The site on this alphaproteobacterial flavoprotein oxidoreductase posed a mixed chemical problem for a nanobody: acidic and basic side chains lay alongside a small, glycine-rich loop that offered mainly backbone groups and little nonpolar surface. All structures and effects on binding described here were computed, not measured.

Target: MMAAAVKVVTTSGPAGRAGLTVTAACSVCQDPPRLLVCVNGTASAHPFLLQNARLTLNILATDQQEIAMAFAGKVTQEKRFDIGEWTEDECGQPSLRGACAHFTCSVHETMQSGTHTIFICNVHVASGDKDKLPLIYFDRNMMPLAKVA

Starting nanobody: QVQLQESGGGLEQAGDSLRLSCAASGLTFSKYEFGWFRQAPGKEREFVAYISWGGVQTYYTNSVKGRFTISRDNAKNTVYLQMNSLKPEDTAVYYCARLRRPSSVDMAEGYDYWGQGTQVTVSS

Computed backbone of the complex, before any changes:
């Protein structure tokens, strides 16, 4: 069992908006600033990530579990952006109001690994809210990160 | 009820400019992306331009890049298409449409409401 911050990957372009909940994302390097996101090839958002070649990684806050569930499949792709407050970031990608952090990216390259595509991304803009605690996925549950006394 | 109404079409000479408008009603305009499509006689409808819901992103089909500009005014619930350096091959009925759901196979399938179209004719 691995604990991971809950994230929503979002993308926008002429084929439309799409997004999905992921836990498999991490930094790759600082110079140039890069991260990766692993996405199942069967996910409804997958073809749009490829086509748009742009994405924002939204790090969800403890009070955003409903959004995490919606983007994990509770609602259809076309209705996901009706849940939560979404703005357009500096690169034209959906950005979740109230999230812990946002990383606005372009896709640098992709790699296939089994059922998943690894999207290696250049980070163009990073922002965060230091007062927000992340939503954590652990042991098939979503839970808030507890404060340390 | 969602309604889209194009206007501003007409007869122009090659090299001229024309501005199309698409007035939208019955929706929360700022929540949606819009596109312009066109259909020449005897041809399939083709994508022309796209604008994202905040206006930050635009995309154009290759034949109009550098000549056409899509824009929106969220206060007026209106999408525009500025068409400069018109060519005879730009002759078509132009449609605006609202993007609702993503489509990876046929881009037009993602658009759920369409205007009635406005004719643009460019003579040489």
């Amino acid at each position: 069992m691995m604990a991971a911050a809950v994230k929503v990957v979002t993308t926008s372009g002429p084929a439309g908006r799409a997004g999905l909940t992921v836990t498999a994302a991490c930094s790759v390097c600082q110079d140039p600033p890069r991260l990766l996101v692993c996405v199942n090839g069967t996910a409804s958002a997958h073809p749009f990530l490829l086509q748009n070649a742009r994405l924002t990684l939204n790090i969800l806050a403890t009070d955003q579990q409903e959004i995490a569930m919606a983007f994990a499949g509770k609602v259809t792709q076309e209705k996901r952006f009706d849940i939560g407050e979404w703005t357009e970031d500096e690169c034209g990608q959906p950005s979740l109001r109230g999230a812990c952090a946002h990383f606005t990216c372009s896709v640098h390259e992709t790699m296939q690994s089994g059922t998943h595509t690894i999207f290696i991304c250049n980070v163009h803009v990073a922002s965060g809210d230091k007062d927000k605690l992340p939503l954590i996925y652990f042991d098939r549950n979503m839970m808030p990160l507890a404060k340390v006394a | 009820q969602v309604q889209l109404q194009e206007s501003g079409g007409g007869l122009e000479q090659a090299g001229d400019s024309l501005r199309l408008s698409c007035a939208a009603s019955g929706l929360t305009f700022s929540k949606y992306e819009f596109g312009w499509f066109r259909q020449a006689p005897g041809k399939e409808r083709e994508f022309v331009a796209y604008i994202s819901w905040g206006g930050v992103q635009t995309y154009y089909t290759n034949s109009v890049k550098g000549r056409f500009t899509i824009s929106r005014d969220n206060a007026k619930n209106t999408v525009y298409l500025q068409m400069n350096s018109l060519k005879p091959e730009d002759t078509a009925v132009y449609y605006c449409a609202r993007l609702r759901r993503p489509s990876s196979v046929d881009m037009a399938e993602g658009y759920d409401y369409w205007g009635q179209g406005t004719q643009v004719t460019v003579s040489s």

Numbering is sequential along each chain rather than by an antibody scheme. Every replacement was made in the nanobody, and each trial was built on and compared with the incumbent, the best design up to that point.

## Trial 1: E33I and V56A

With E33I in CDR1 and V56A in CDR2, predicted affinity fell sharply. E33 had formed a salt bridge with target R17, and V56 had rested against target E88 and G92. The variant could not be placed reliably, but losing both a charge and nonpolar bulk was a plausible cause.

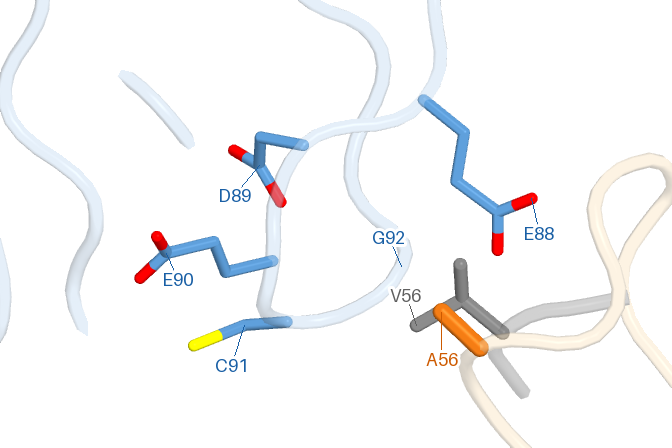
V56A near target E88 and G92, with the old side chain gray, the new one orange and target residues blue. Each close-up shows one of several predicted models, with close polar atoms joined by dashes; the text follows the consensus of the predictions, so the two can differ.

## Trial 2: E33N and S104D

Pairing E33N with S104D in CDR3 was expected to give a much weaker binder. Asparagine could not reproduce the salt bridge to target R17. S104 had touched target F48 and hydrogen-bonded through its backbone to target Q51, and a carboxylate may have suited that aromatic neighbour poorly. No dependable model emerged.

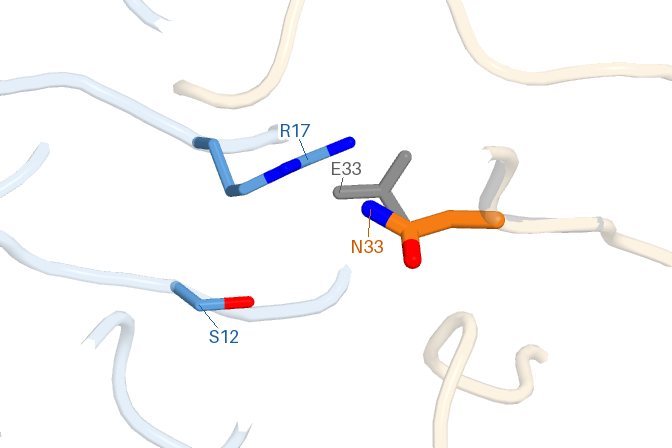
E33N overlaid on the earlier pose, with target S12 and R17.

## Trial 3: S104L and M107S

The CDR3 variant S104L with M107S was predicted to bind far more weakly. Leucine added bulk where S104 had met target F48, while serine removed the nonpolar chain that M107 had laid against target P14. The new contacts remained uncertain.

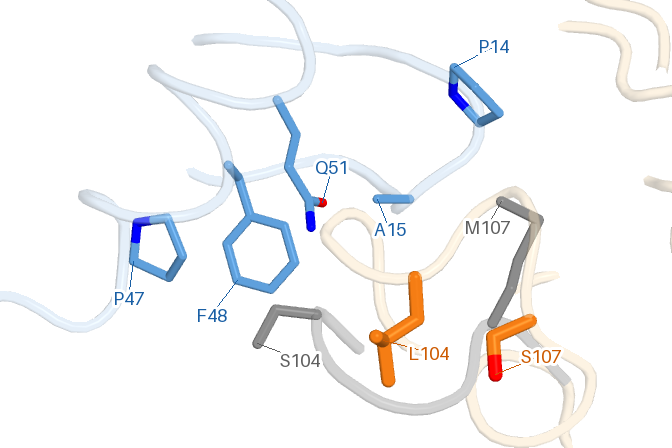
S104L and M107S overlaid on the earlier pose, near target P14 and F48.

## Trial 4: S104L and M107L

The variant S104L with M107L was predicted to bind more tightly and became the incumbent. L104 kept contact with target F48 and also lay against A15, P47 and Q51. L107 touched target A15 instead of P14, while a backbone hydrogen bond from nanobody Q57 to target E88 disappeared. This design differed from trial 3 only at 107, so leucine was favored over serine there, probably for its nonpolar contact.

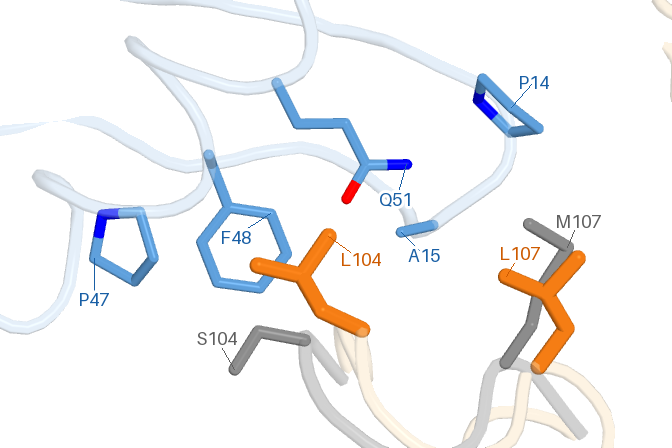
S104L and M107L with target P14, A15, P47, F48 and Q51.

## Trial 5: S52R and G55I

Predicted affinity dropped steeply with S52R and G55I in CDR2. Target E88 had been hydrogen-bonded by S52 and by the backbone of G55. Although arginine offered a complementary charge, no convincing arrangement was found, suggesting that larger residues may have crowded or distorted this turn.

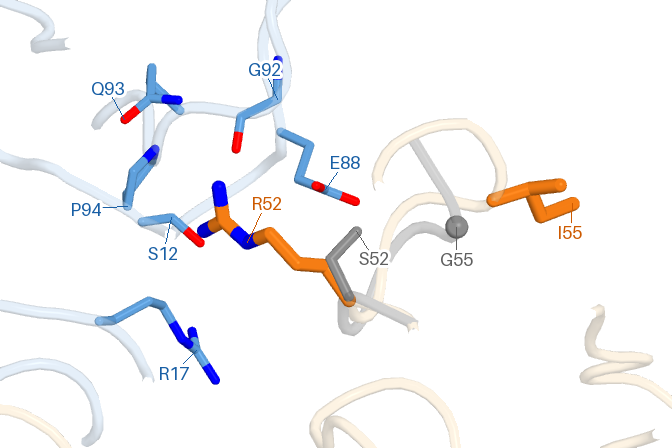
S52R and G55I overlaid on the earlier pose, near target E88 and G92.

## Trial 6: E33Q and P102L

E33Q with P102L in CDR3 yielded a design expected to be a far weaker binder. Glutamine retained the shape of E33 but not the charge that paired with target R17. P102 had nestled against target G16, F48 and E78, and its ring may also have stiffened the loop. The binding geometry was unresolved.

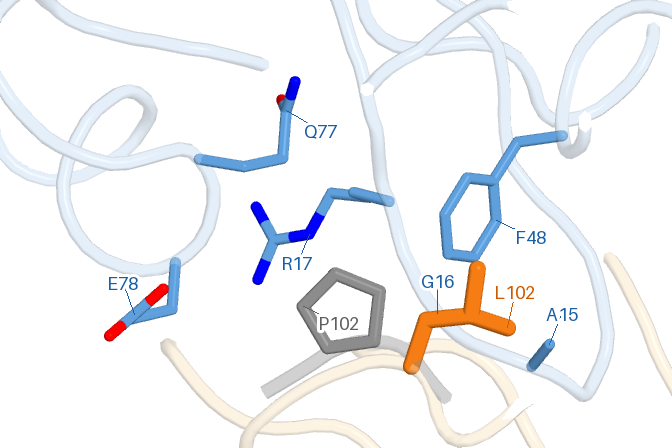
P102L overlaid on the earlier pose, near target G16, F48 and E78.

## Trial 7: Y50I and L107F

Introducing Y50I in CDR2 and L107F lowered predicted affinity greatly. Y50 had covered target G13 and P14 and hydrogen-bonded to the G13 backbone, which an isoleucine side chain cannot do. Phenylalanine may have been too bulky where L107 had met target A15, but no trustworthy model was available to confirm this.

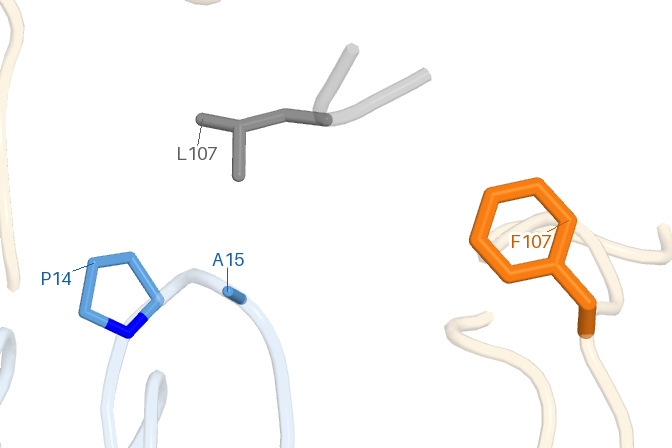
L107F overlaid on the earlier pose, with target P14 and A15.

## Trial 8: Q57S and Y59R

The CDR2 replacements Q57S and Y59R were together predicted to weaken binding severely. Q57 had hydrogen-bonded to target S12 and to the backbones of S12 and G92, while Y59 had lain against target G13 and P14. The new pose was unreliable; serine was probably too short to span the strands, and arginine lacked tyrosine's ring.

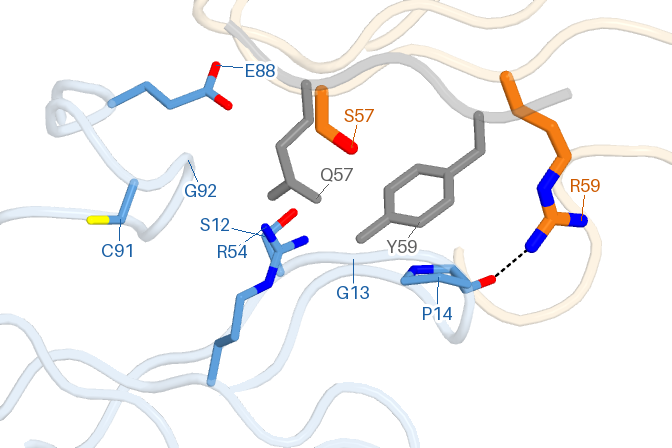
Q57S and Y59R near target S12, G13, P14 and G92.

## Trial 9: S103R and L104S

A much weaker binder was expected from S103R with L104S. S103 had shared a backbone hydrogen bond with target A15, and L104 had touched target A15, P47, F48 and Q51. Serine at 104 had been accommodated in the starting design, casting some suspicion on the bulky R103, but the variant could not be positioned with confidence.

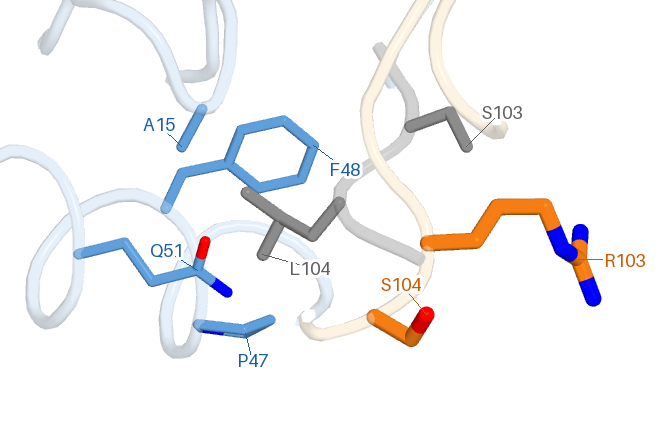
S103R and L104S with target A15, P47, F48 and Q51.

## Trial 10: Y50I and Y59K

With Y50I and Y59K, the nanobody was predicted to bind much more weakly. Both tyrosines had contacted target G13 and P14, and Y50 had also bonded to the G13 backbone. No credible complex was obtained, possibly because removing both rings left that loop poorly covered.

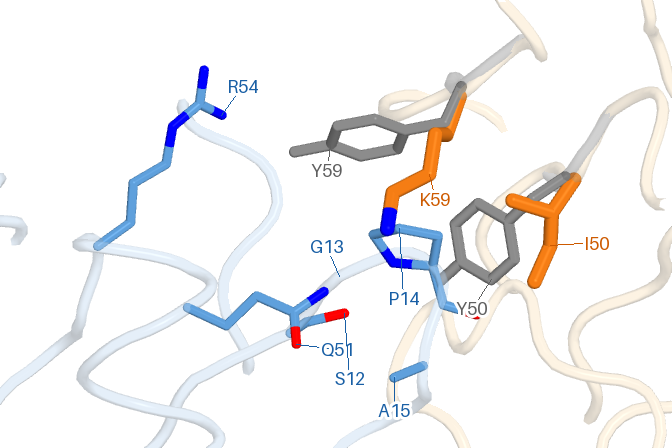
Y50I and Y59K overlaid on the earlier pose, near target G13 and P14.

## Trial 11: S52H and W53F

Predicted affinity fell heavily after S52H and W53F in CDR2. S52 had hydrogen-bonded to target E88, and W53 had spread across target R17, T87, E88 and P94. The resulting model was too uncertain to interpret, though histidine may have crowded E88 and phenylalanine offered less surface than tryptophan.

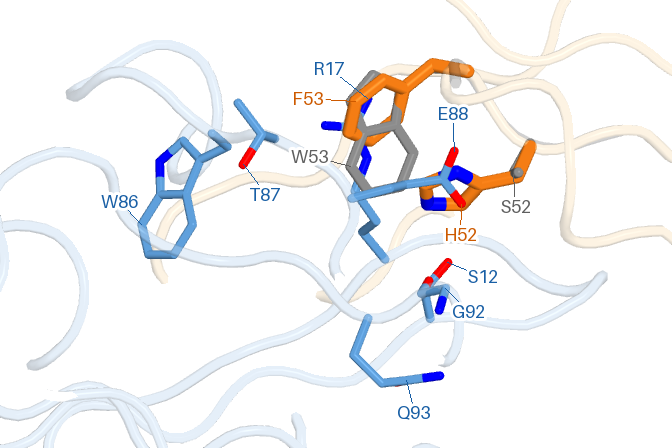
S52H and W53F overlaid on the earlier pose, near target R17, T87 and E88.

## Trial 12: Y50H and Q57E

Y50H with Q57E was expected to make a far weaker binder. Histidine shortened the residue that had reached target G13 and P14. Glutamate lacked the amide donor available to Q57 in its bonds with target S12 and G92, and it added negative charge near target E88. Either could have mattered, as no reliable placement emerged.

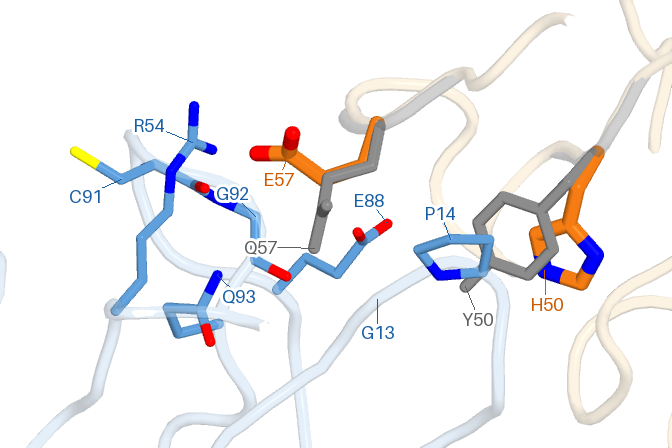
Y50H and Q57E overlaid on the earlier pose, near target G13, P14, E88 and G92.

## Trial 13: V56I and L104R

Combining V56I and L104R raised predicted affinity greatly, and this design became the incumbent. Like valine, I56 lay against target E88 and G92 and bonded to E88 through its backbone. R104 gave up leucine's nonpolar contacts for a backbone-to-backbone hydrogen bond with target A15.

Elsewhere, nanobody K31 gained a hydrogen bond to the target D82 backbone and W53 reached target S12 and Q93, while Y50 lost its contacts with target G13 and P14. The interface seemed to have resettled, but the local contacts did not explain so large a gain, and neither replacement could be credited alone.

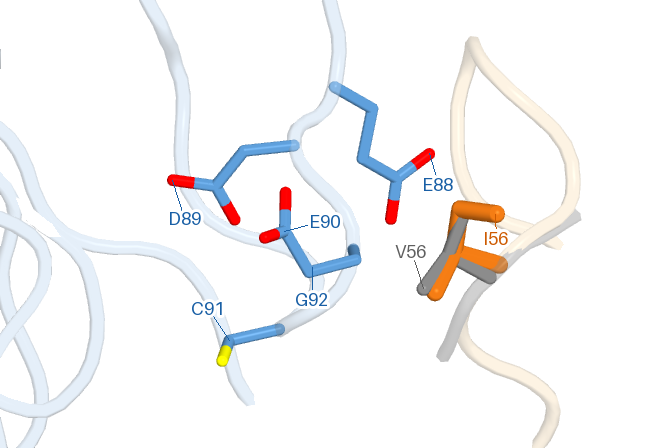
V56I with target residues E88 to G92.

## Trial 14: G54D and I56K

The CDR2 pair G54D and I56K was predicted to bind far more weakly. Both original residues had bonded to target E88 through their backbones, and I56 had also touched E88 and G92. The variant's position was indeterminate. Aspartate may have repelled E88 or strained the turn, and lysine replaced a branched nonpolar chain with a flexible, charged one.

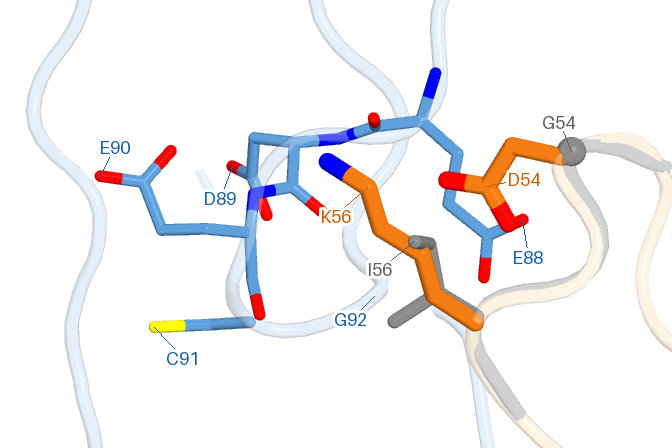
G54D and I56K overlaid on the earlier pose, near target E88 and G92.

## Trial 15: S52V and G55R

S52V with G55R brought a large fall in predicted affinity and no dependable structure. Valine lacked the hydroxyl available to S52 for bonding to target E88, while arginine may have disturbed the G55 backbone that bonded to the same residue.

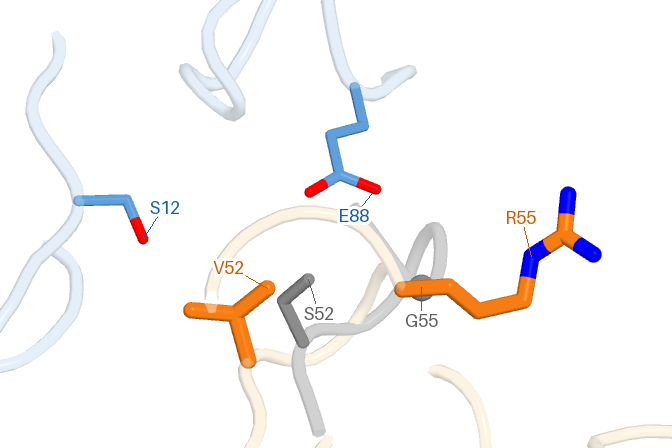
S52V and G55R with target S12 and E88.

## The final design

The best design overall came from trial 13 and carried V56I, S104R and M107L relative to the start. It was predicted to bind far more tightly than the starting nanobody, with a confidently modelled interface.

Final nanobody: QVQLQESGGGLEQAGDSLRLSCAASGLTFSKYEFGWFRQAPGKEREFVAYISWGGIQTYYTNSVKGRFTISRDNAKNTVYLQMNSLKPEDTAVYYCARLRRPSRVDLAEGYDYWGQGTQVTVSS

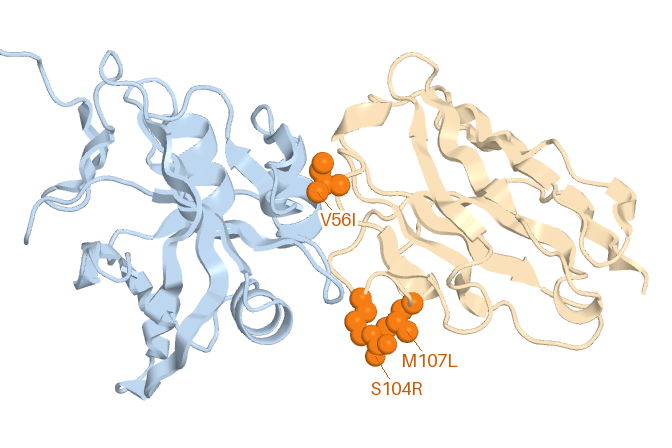
The final complex, with the target pale blue, the nanobody pale orange and side chains differing from the start as orange spheres.

## What the predictions favor

The predictions favored a compact CDR2 turn around target E88, with hydrogen bonds from S52 and the backbones of residues 54 to 57. This suggested keeping serine at 52, glycines at 54 and 55, and a branched nonpolar residue at 56. Alongside, the broad ring of W53 covered target R17 and the neighbouring strands, and the amide of Q57 suited target S12, R54 and G92.

Charge pairing was supplied by acidic E33 against target R17 and, in the final model, basic R100 against target E78 and D82, with K31 and Y32 also bonding to D82. Nonpolar contact came from P102 at target F48 and from Y59 and V105 at target P14. The backbones of R104 and V105 paired with target A15 and P14. Position 104 accommodated serine, leucine or arginine, and leucine was preferred to serine at 107 when tested beside L104.

Every replacement was made in a pair, so most individual preferences remained inferences. Within that limit, the predictions argued against neutralizing E33, enlarging residues 52, 54 or 55, shrinking W53, or replacing Y50, Q57, Y59 or P102, and in particular against offering target E88 a basic side chain at the expense of the turn that held it.